The target is dihydrofolate reductase from Bacillales, possibly one domain of the full protein.

Target sequence: MISFVVAMDQNRVIGKENQLPWHLPADLKHFKKVTTGHTIVMGRKTFESIGRPLPNRRNVVLTRDEQYEAEGCEVVNTIEEVLSIARKEEECFVIGGTEVFMLFWDHVDRLYVTYIDESFEGDTFFPEIDRAEWEIVGVEEGVVDEKNRYRHEFRTYERRETKQSR

Starting binder, a 78-residue minibinder: EKKKFSSDFSYDFSYIIKIALIYFFEKLEEKGFLSDEKMLKVFEKFQKEFKEFFKNGSVDGKQMRKALEYFVEYFFSQ

Structure prediction before any mutation:
């Protein structure tokens, strides 16, 4: 199944002017916790920018360049190849960025959301999470301390089904 | 059928910074150096350096990768 992992504020801000709006170590630890041992999917430019696979995960790079090679990664060229991987696995994380999220929005079944209880200035937003379509199936309160200064919680959303008879 | 995506995605540098930081922090954790205090210092320094790359011209993935490798060496030498 396809899952997303993302952090956002009260207004679904995820970025501002090529930077993160916040510093929250707990969010990065949560990203590691939910994705370790699973497949992650990223765009070529994201992989090119870090130059290394994230450890302890199956790293998949999505690109239209059929000749592209990424050491330590699997390279795929179509959405259908990603969906084929996701059908064979319990979870396949499409880890973004924004354009990659939008590409897979109609395919995602689960959202791991770090909800930051703050309002930041931002120019990049996550799509609206309509509660008629999405159910919260888990909430974990984040620990606020000197280094994690924003109230936050880790929410898990699942896409609703009107019936299980499909 | 060819409407998969028109080209490779544009650089989303807010997002790229997050993934680079995750990579870096996992390397720190592997060596037993990870703490929330270190993560905050790295957040601030990495975003500042990345800003400087942007100001000095176009930033590409190769330049970003070299900056990440430099940060790994710098923080592990402390």

Every structure described here, and every gain, loss or tie, is a computed estimate; none was measured.

The starting binder served as the first working design. The first design changed isoleucine 19 to alanine, glutamate 26 to lysine and phenylalanine 43 to tyrosine. For the binder carrying these three changes, association with the target was predicted to be strongly disfavored relative to the working design, which therefore stayed in place. In the working design, Ile19, on the binder's first helix, packed on the target's Phe31, Thr46, Ile50 and Leu54. Glu26, further along that helix, formed a salt bridge with the target's Arg57 and lay against Lys32, while Phe43, on helix 2, packed on His23, Leu24, Pro25 and Leu28. The variant could not be placed reliably, so its new contacts are unknown. One likely problem is that Lys26 would bring positive charge toward a target surface that is already positive.

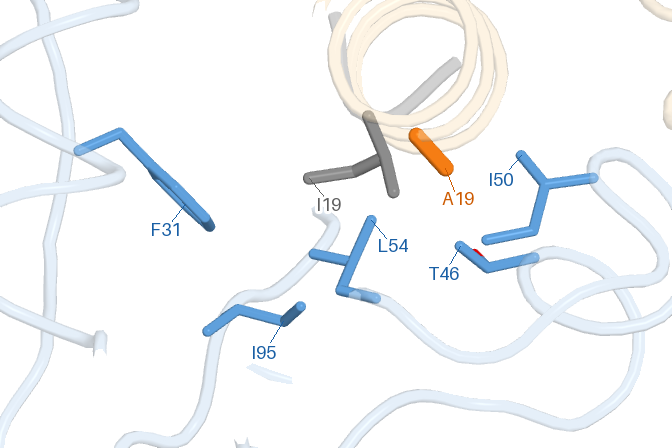
Isoleucine 19 to alanine near the target's Phe31, Thr46, Ile50 and Leu54, with the old side chain in gray, the new one in orange and the target in blue. These views use one predicted model apiece and draw its polar contacts as dashes; the discussion ignores those that don't recur across predictions.

The next design changed lysine 2 to leucine, serine 14 to lysine and leucine 40 to proline. This binder was predicted to bind more weakly than the working design, and none of its changes was kept. Residue 2, in the N-terminal loop, had no lasting target contact before or after. On helix 1, the Ser14 side chain had hydrogen-bonded to the backbone of the target's Asn18 and Gln19; Lys14 lost those bonds, though it packed on both residues and on Gly15 and Thr124. On helix 2, Leu40 had packed on His23, Pro25 and Lys147, and Pro40 kept only Lys147. Proline generally fits poorly within a helix, which may have contributed.

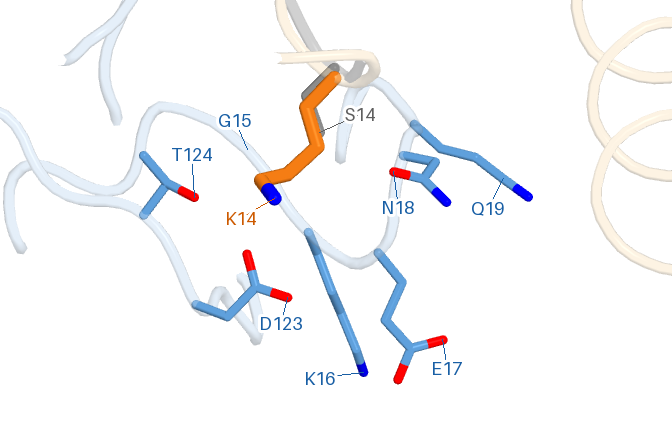
Serine 14 to lysine beside the target's Gly15, Asn18, Gln19 and Thr124.

Then came glutamate 26 to valine and glutamate 29 to leucine, both on helix 1. Against the working design, this pair was predicted to leave a much poorer binder, and it was dropped. Glu26 had paired with the target's Arg57 and Glu29 with its Lys32. No trustworthy placement emerged for the variant, but neither valine nor leucine can form a salt bridge, so the loss of both charges probably hurt.

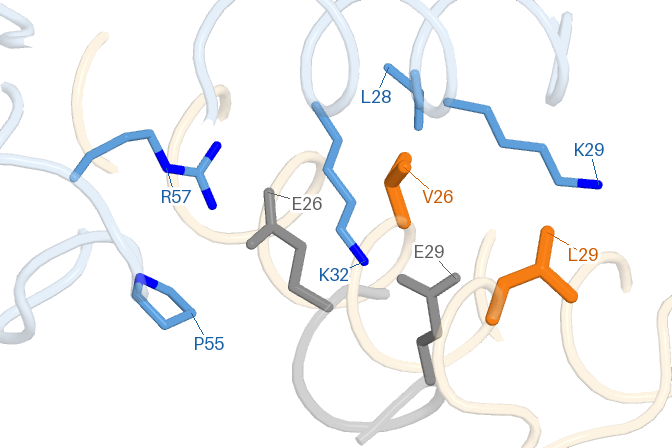
Glutamate 26 to valine and glutamate 29 to leucine, near the target's Lys32, Pro55 and Arg57.

The following design combined phenylalanine 5 to isoleucine, isoleucine 19 to phenylalanine and lysine 62 to arginine. Against the target, this form was predicted to perform far worse than the working design, which remained unchanged. Phe5, in the N-terminal loop, had packed on the target's Leu62, Thr63, Arg64 and Leu103, while its backbone hydrogen-bonded to Arg64. Ile19 held its place against Phe31, Thr46, Ile50 and Leu54, and Lys62, on helix 3, made no steady contact. The variant's pose was too uncertain to read. Isoleucine lacks the broad aromatic ring of phenylalanine, and may have covered the Leu62 to Leu103 patch less well.

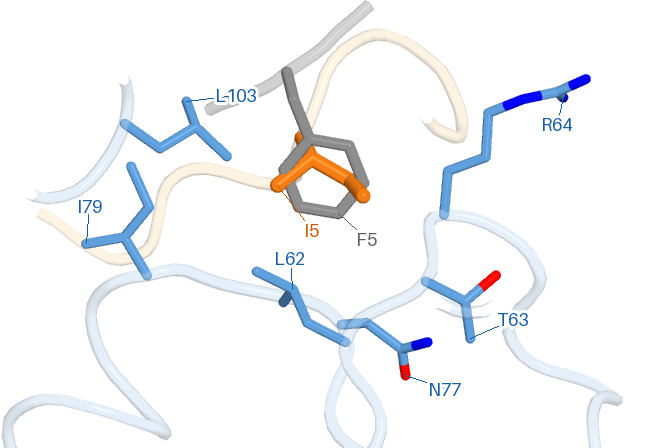
Phenylalanine 5 to isoleucine at the target's Leu62, Thr63, Arg64 and Leu103.

Next were phenylalanine 9 to arginine, lysine 18 to alanine and leucine 34 to valine. Together, these changes were predicted to bind the target much less tightly than the working design, so they went no further. Phe9, in the loop before helix 1, had packed on the target's Gly43, Leu62, Glu99, Val100 and Leu103. Lys18, on helix 1, had formed a salt bridge with Asp27 and packed on Leu20 and Leu28; Leu34 had no steady contact. Again the variant's contacts could not be determined. A charged arginine probably suits the greasy surroundings of Leu62, Val100 and Leu103 badly.

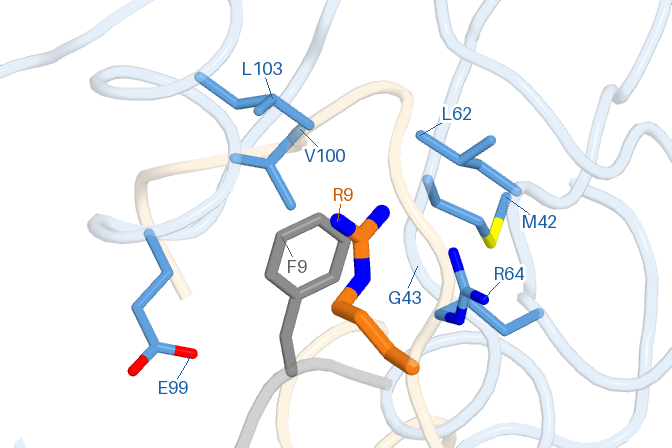
Phenylalanine 9 to arginine near the target's Leu62, Glu99, Val100 and Leu103.

Two changes followed: phenylalanine 43 to valine on helix 2 and glutamate 69 to aspartate on helix 3. The verdict was a predicted gain, and this binder became the working design. Val43 kept packing on the target's His23 and Pro25 but gave up Leu24 and Leu28. Asp69 lost the salt bridge that Glu69 had made with Arg52. Elsewhere, Leu40 gained packing on Arg149, and the Gln47 side chain gained a hydrogen bond to the backbone of Trp22. These mixed contacts do not clearly explain the improvement, nor do they show which change mattered.

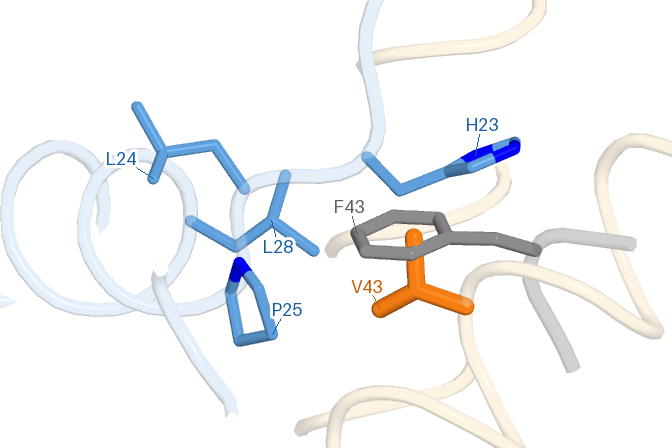
Phenylalanine 43 to valine beside the target's His23, Leu24, Pro25 and Leu28.

On that new background, aspartate 12 became glutamate, phenylalanine 13 leucine and lysine 18 histidine. For the binder carrying all three, association with the target was predicted to be heavily disfavored, and the working design stood. Glu12, in the loop, kept both of Asp12's hydrogen bonds to the target's Thr98 but lost packing on Gly97. Leu13 still packed on Asn18, and His18 replaced the salt bridge to Asp27 with a hydrogen bond. The whole pose shifted, costing Phe5 its packing on Leu62 and Thr63 and Asp8 its salt bridge with Arg44. The local swaps look mild, so the shift may account for more of the loss.

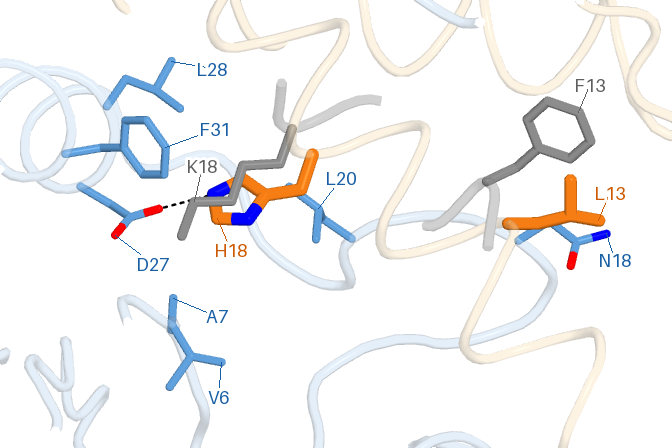
Lysine 18 to histidine and phenylalanine 13 to leucine, near the target's Asn18, Leu20 and Asp27.

The next design carried isoleucine 16 to histidine on helix 1 and leucine 40 to valine on helix 2. This binder was predicted to bind far more weakly than the working design, and both changes were set aside. His16 kept Ile16's packing on the target's Thr46 and Ser49, and added packing on Lys45 and a hydrogen bond to Thr46. Val40, however, held only Lys147, losing His23, Pro25 and Arg149. Valine's shorter side chain probably reached less of that surface.

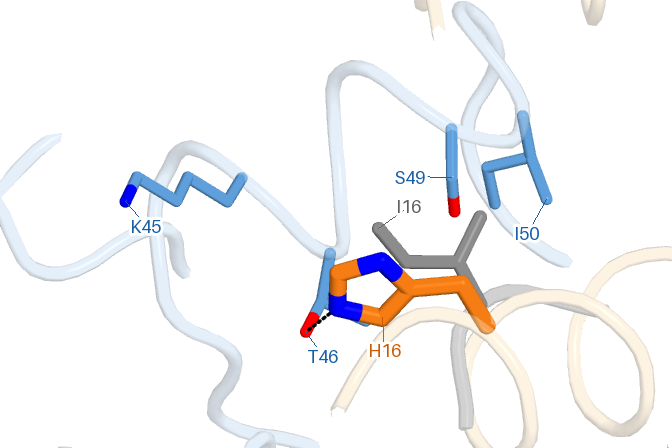
Isoleucine 16 to histidine at the target's Lys45, Thr46 and Ser49.

Aspartate 8 to alanine and glutamate 44 to glutamine came next. Against the working design, they were predicted to leave a much poorer binder, and neither was adopted. In the loop, Asp8 had formed a salt bridge with the target's Arg44 and hydrogen bonds to Thr63 and the backbone of Arg64; Ala8 made no steady contact. On helix 2, Gln44 still packed on His23 but lost Glu44's salt bridge with Arg149. The pose moved, and Phe5 left Leu62, Thr63 and Arg64. Losing two negative charges that faced target arginines is a plausible cause.

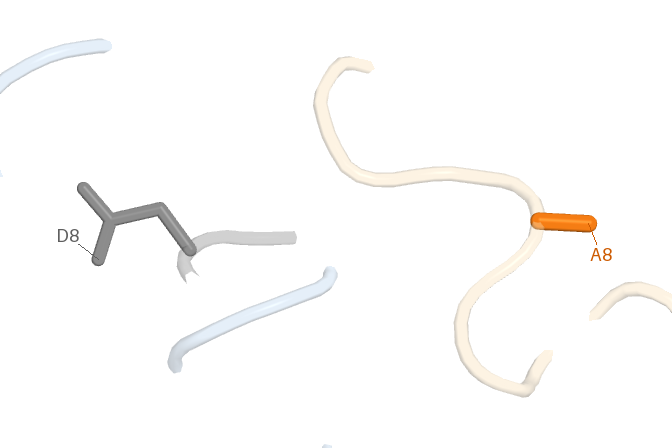
Aspartate 8 to alanine, with no target residue close enough to be drawn.

Then lysine 3 became asparagine, aspartate 8 arginine and serine 14 proline. Against the target, this form was predicted to perform worse than the working design, which was retained. Residue 3 made only fleeting contacts either way. Arg8 lost every contact Asp8 had made with the target's Arg44, Thr63 and Arg64, and met Asp123 instead. Pro14 lost the side-chain hydrogen bonds to the backbone of Asn18 and Gln19, keeping only packing on Gly15. The pose shifted again, and Phe5 moved to Phe101, Met102 and Phe126. Arginine 8 would probably be repelled by the target's Arg44, consistent with the move.

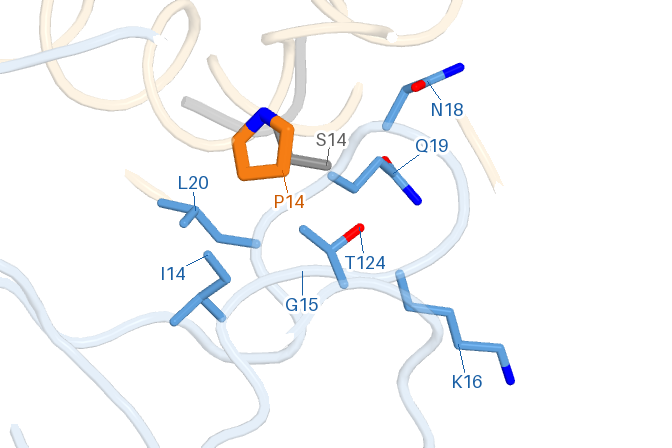
Serine 14 to proline near the target's Gly15, Asn18 and Gln19.

The following design changed serine 6 to glycine, lysine 18 to tyrosine and glycine 61 to alanine. Together, these changes were predicted to bind the target more tightly than the working design, and all three were carried forward. Tyr18 packed on the target's Leu20, Asp27, Leu28 and Phe31, where Lys18 had packed only on Leu20, and a hydrogen bond to Asp27 replaced the salt bridge. Gly6, in the loop, gained a backbone hydrogen bond to Arg64, and Ala61, on helix 3, packed on Glu48. Tyrosine's aromatic ring probably suits this partly greasy, partly acidic spot, though the three contributions cannot be separated.

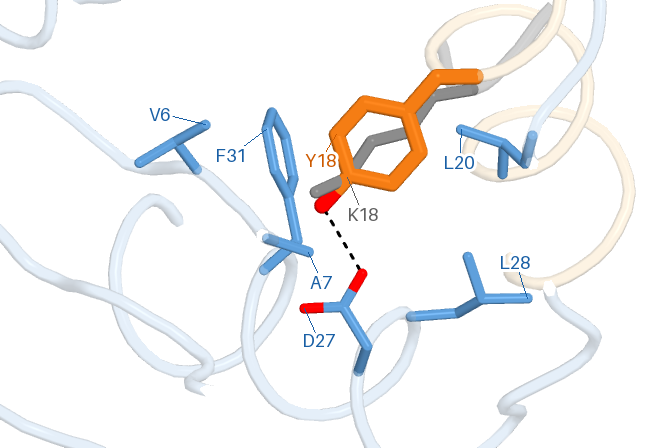
Lysine 18 to tyrosine among the target's Leu20, Asp27, Leu28 and Phe31.

From there, tyrosine 11 was changed to aspartate, phenylalanine 13 to tyrosine and methionine 64 to isoleucine. The verdict was a predicted loss, and the working design did not change. In the loop, Tyr11 had packed on the target's Lys45, whereas Asp11 made no steady contact. Tyr13 kept Asn18 and picked up Lys45, and Ile64, on helix 3, still packed on Ser49. Phe5 also lost Arg64 and Leu103. Aspartate is probably too small to replace the tyrosine ring over Lys45.

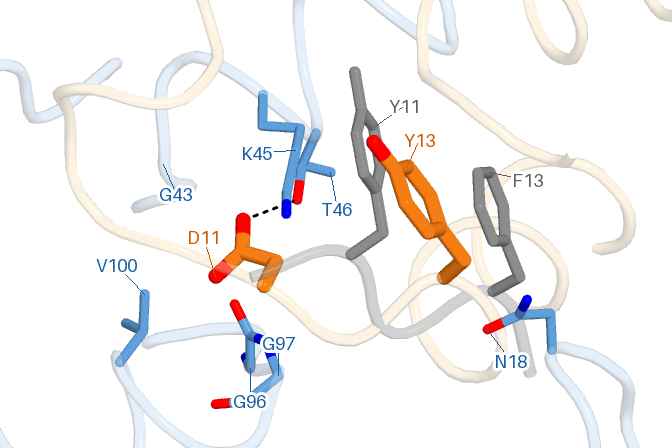
Tyrosine 11 to aspartate and phenylalanine 13 to tyrosine, near the target's Asn18 and Lys45.

Another design combined lysine 3 to histidine, aspartate 12 to arginine and leucine 21 to tryptophan. With these changes, association with the target was predicted to be strongly disfavored relative to the working design, so they were not kept. Lys3 had no steady contact. The Asp12 side chain had hydrogen-bonded to both the backbone and the side chain of the target's Thr98, and Leu21, on helix 1, had packed on Leu28. The variant's placement was not dependable enough to show what replaced them. Arginine, larger and oppositely charged, is probably a poor stand-in for Asp12.

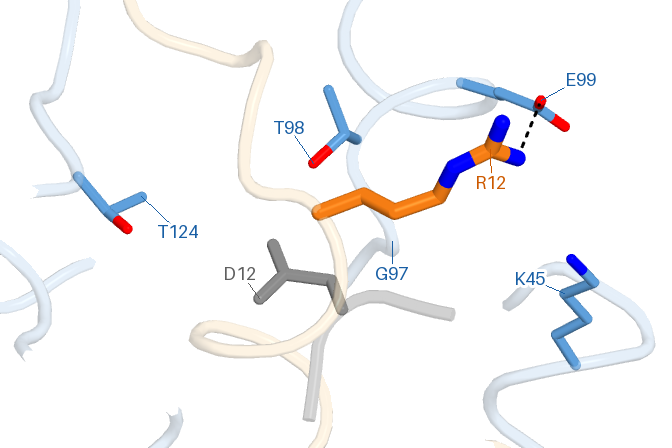
Aspartate 12 to arginine near the target's Lys45, Thr98 and Glu99.

Next, isoleucine 16 became phenylalanine, isoleucine 19 methionine and methionine 39 serine. This binder was predicted to bind much more weakly than the working design, which stayed as it was. Ile16 had packed on the target's Thr46 and Ser49, Ile19 on Phe31, Thr46 and Ile50, and Met39, on helix 2, on Pro25, Lys29 and Lys147. The new contacts could not be resolved. Serine is small and polar, so it probably could not replace Met39's packing.

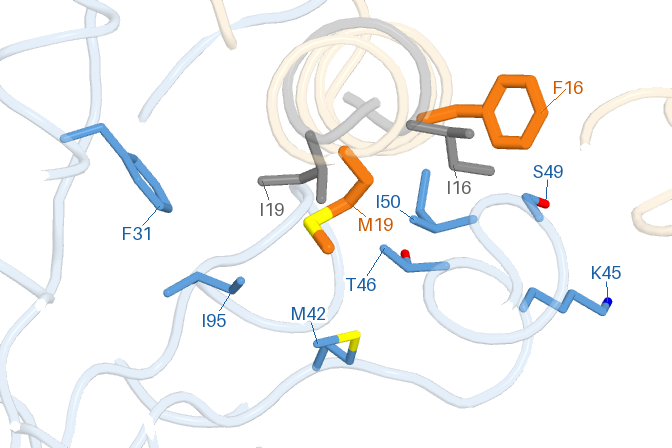
Isoleucine 19 to methionine and isoleucine 16 to phenylalanine, near the target's Phe31, Thr46, Ser49 and Ile50.

The last design changed lysine 3 to histidine, leucine 40 to methionine and phenylalanine 54 to leucine. Against the working design, these were predicted to leave a much poorer binder, and they were discarded. Residue 3 again had no steady contact. Met40 kept the target's Pro25 and Lys147 but lost His23 and Arg149. Leu54, near the end of helix 2, lost Phe54's packing on Asn18, perhaps because it lacks the larger aromatic ring.

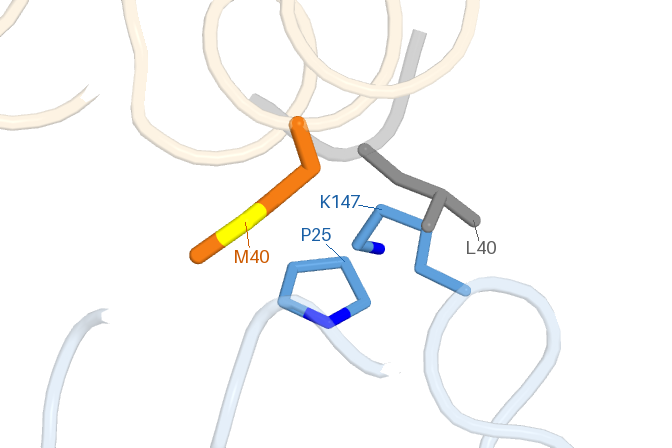
Leucine 40 to methionine beside the target's Pro25 and Lys147.

The best design overall was therefore the one carrying serine 6 to glycine, lysine 18 to tyrosine, phenylalanine 43 to valine, glycine 61 to alanine and glutamate 69 to aspartate. It was predicted to bind far better than the starting binder, with a confidently modelled interface in which Asp69 again paired with the target's Arg52.

Final binder: EKKKFGSDFSYDFSYIIYIALIYFFEKLEEKGFLSDEKMLKVVEKFQKEFKEFFKNGSVDAKQMRKALDYFVEYFFSQ

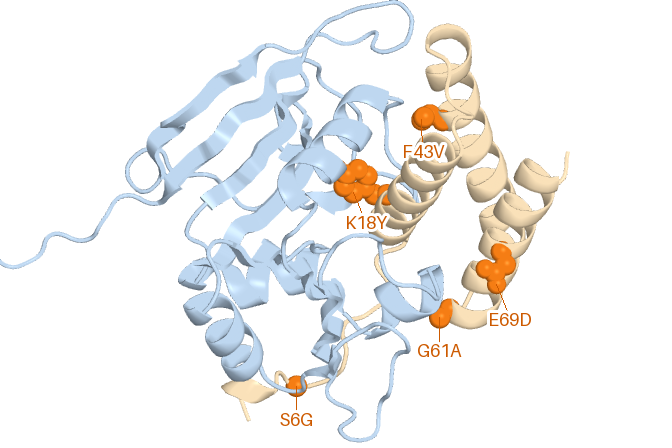
The whole final complex, with the target in pale blue, the binder in pale orange and the side chains that differ from the start as orange spheres.

What this target wants, as far as the predictions go, is a greasy core framed by well-placed polar groups. Because every design combined changes, these lessons describe positions that look important, not proven single effects. The predictions favor phenylalanine at binder positions 5 and 9, against the target's Leu62 and Leu103, and isoleucine at 19, against Phe31, Thr46 and Ile50; alanine, phenylalanine and methionine at 19 all appeared in much weaker designs. Leucine suits position 40: proline, valine and methionine each lost His23. Position 43 tolerated the smaller valine, and tyrosine at 18 joined ring packing to a hydrogen bond with Asp27.

Acidic side chains are favored at 8, facing Arg44, and at 26 and 29, facing Arg57 and Lys32. Aspartate at 12 and serine at 14 are worth keeping for their hydrogen bonds to Thr98 and to the backbone of Asn18 and Gln19, although glutamate at 12 kept its bonds in a design that still fared badly. The things to avoid are positive charge at 8 or 26, arginine in the greasy pocket around 9, and proline at 14 or 40. Good local contacts are not sufficient either: histidine at 16 gained some, yet its design was predicted to be far weaker.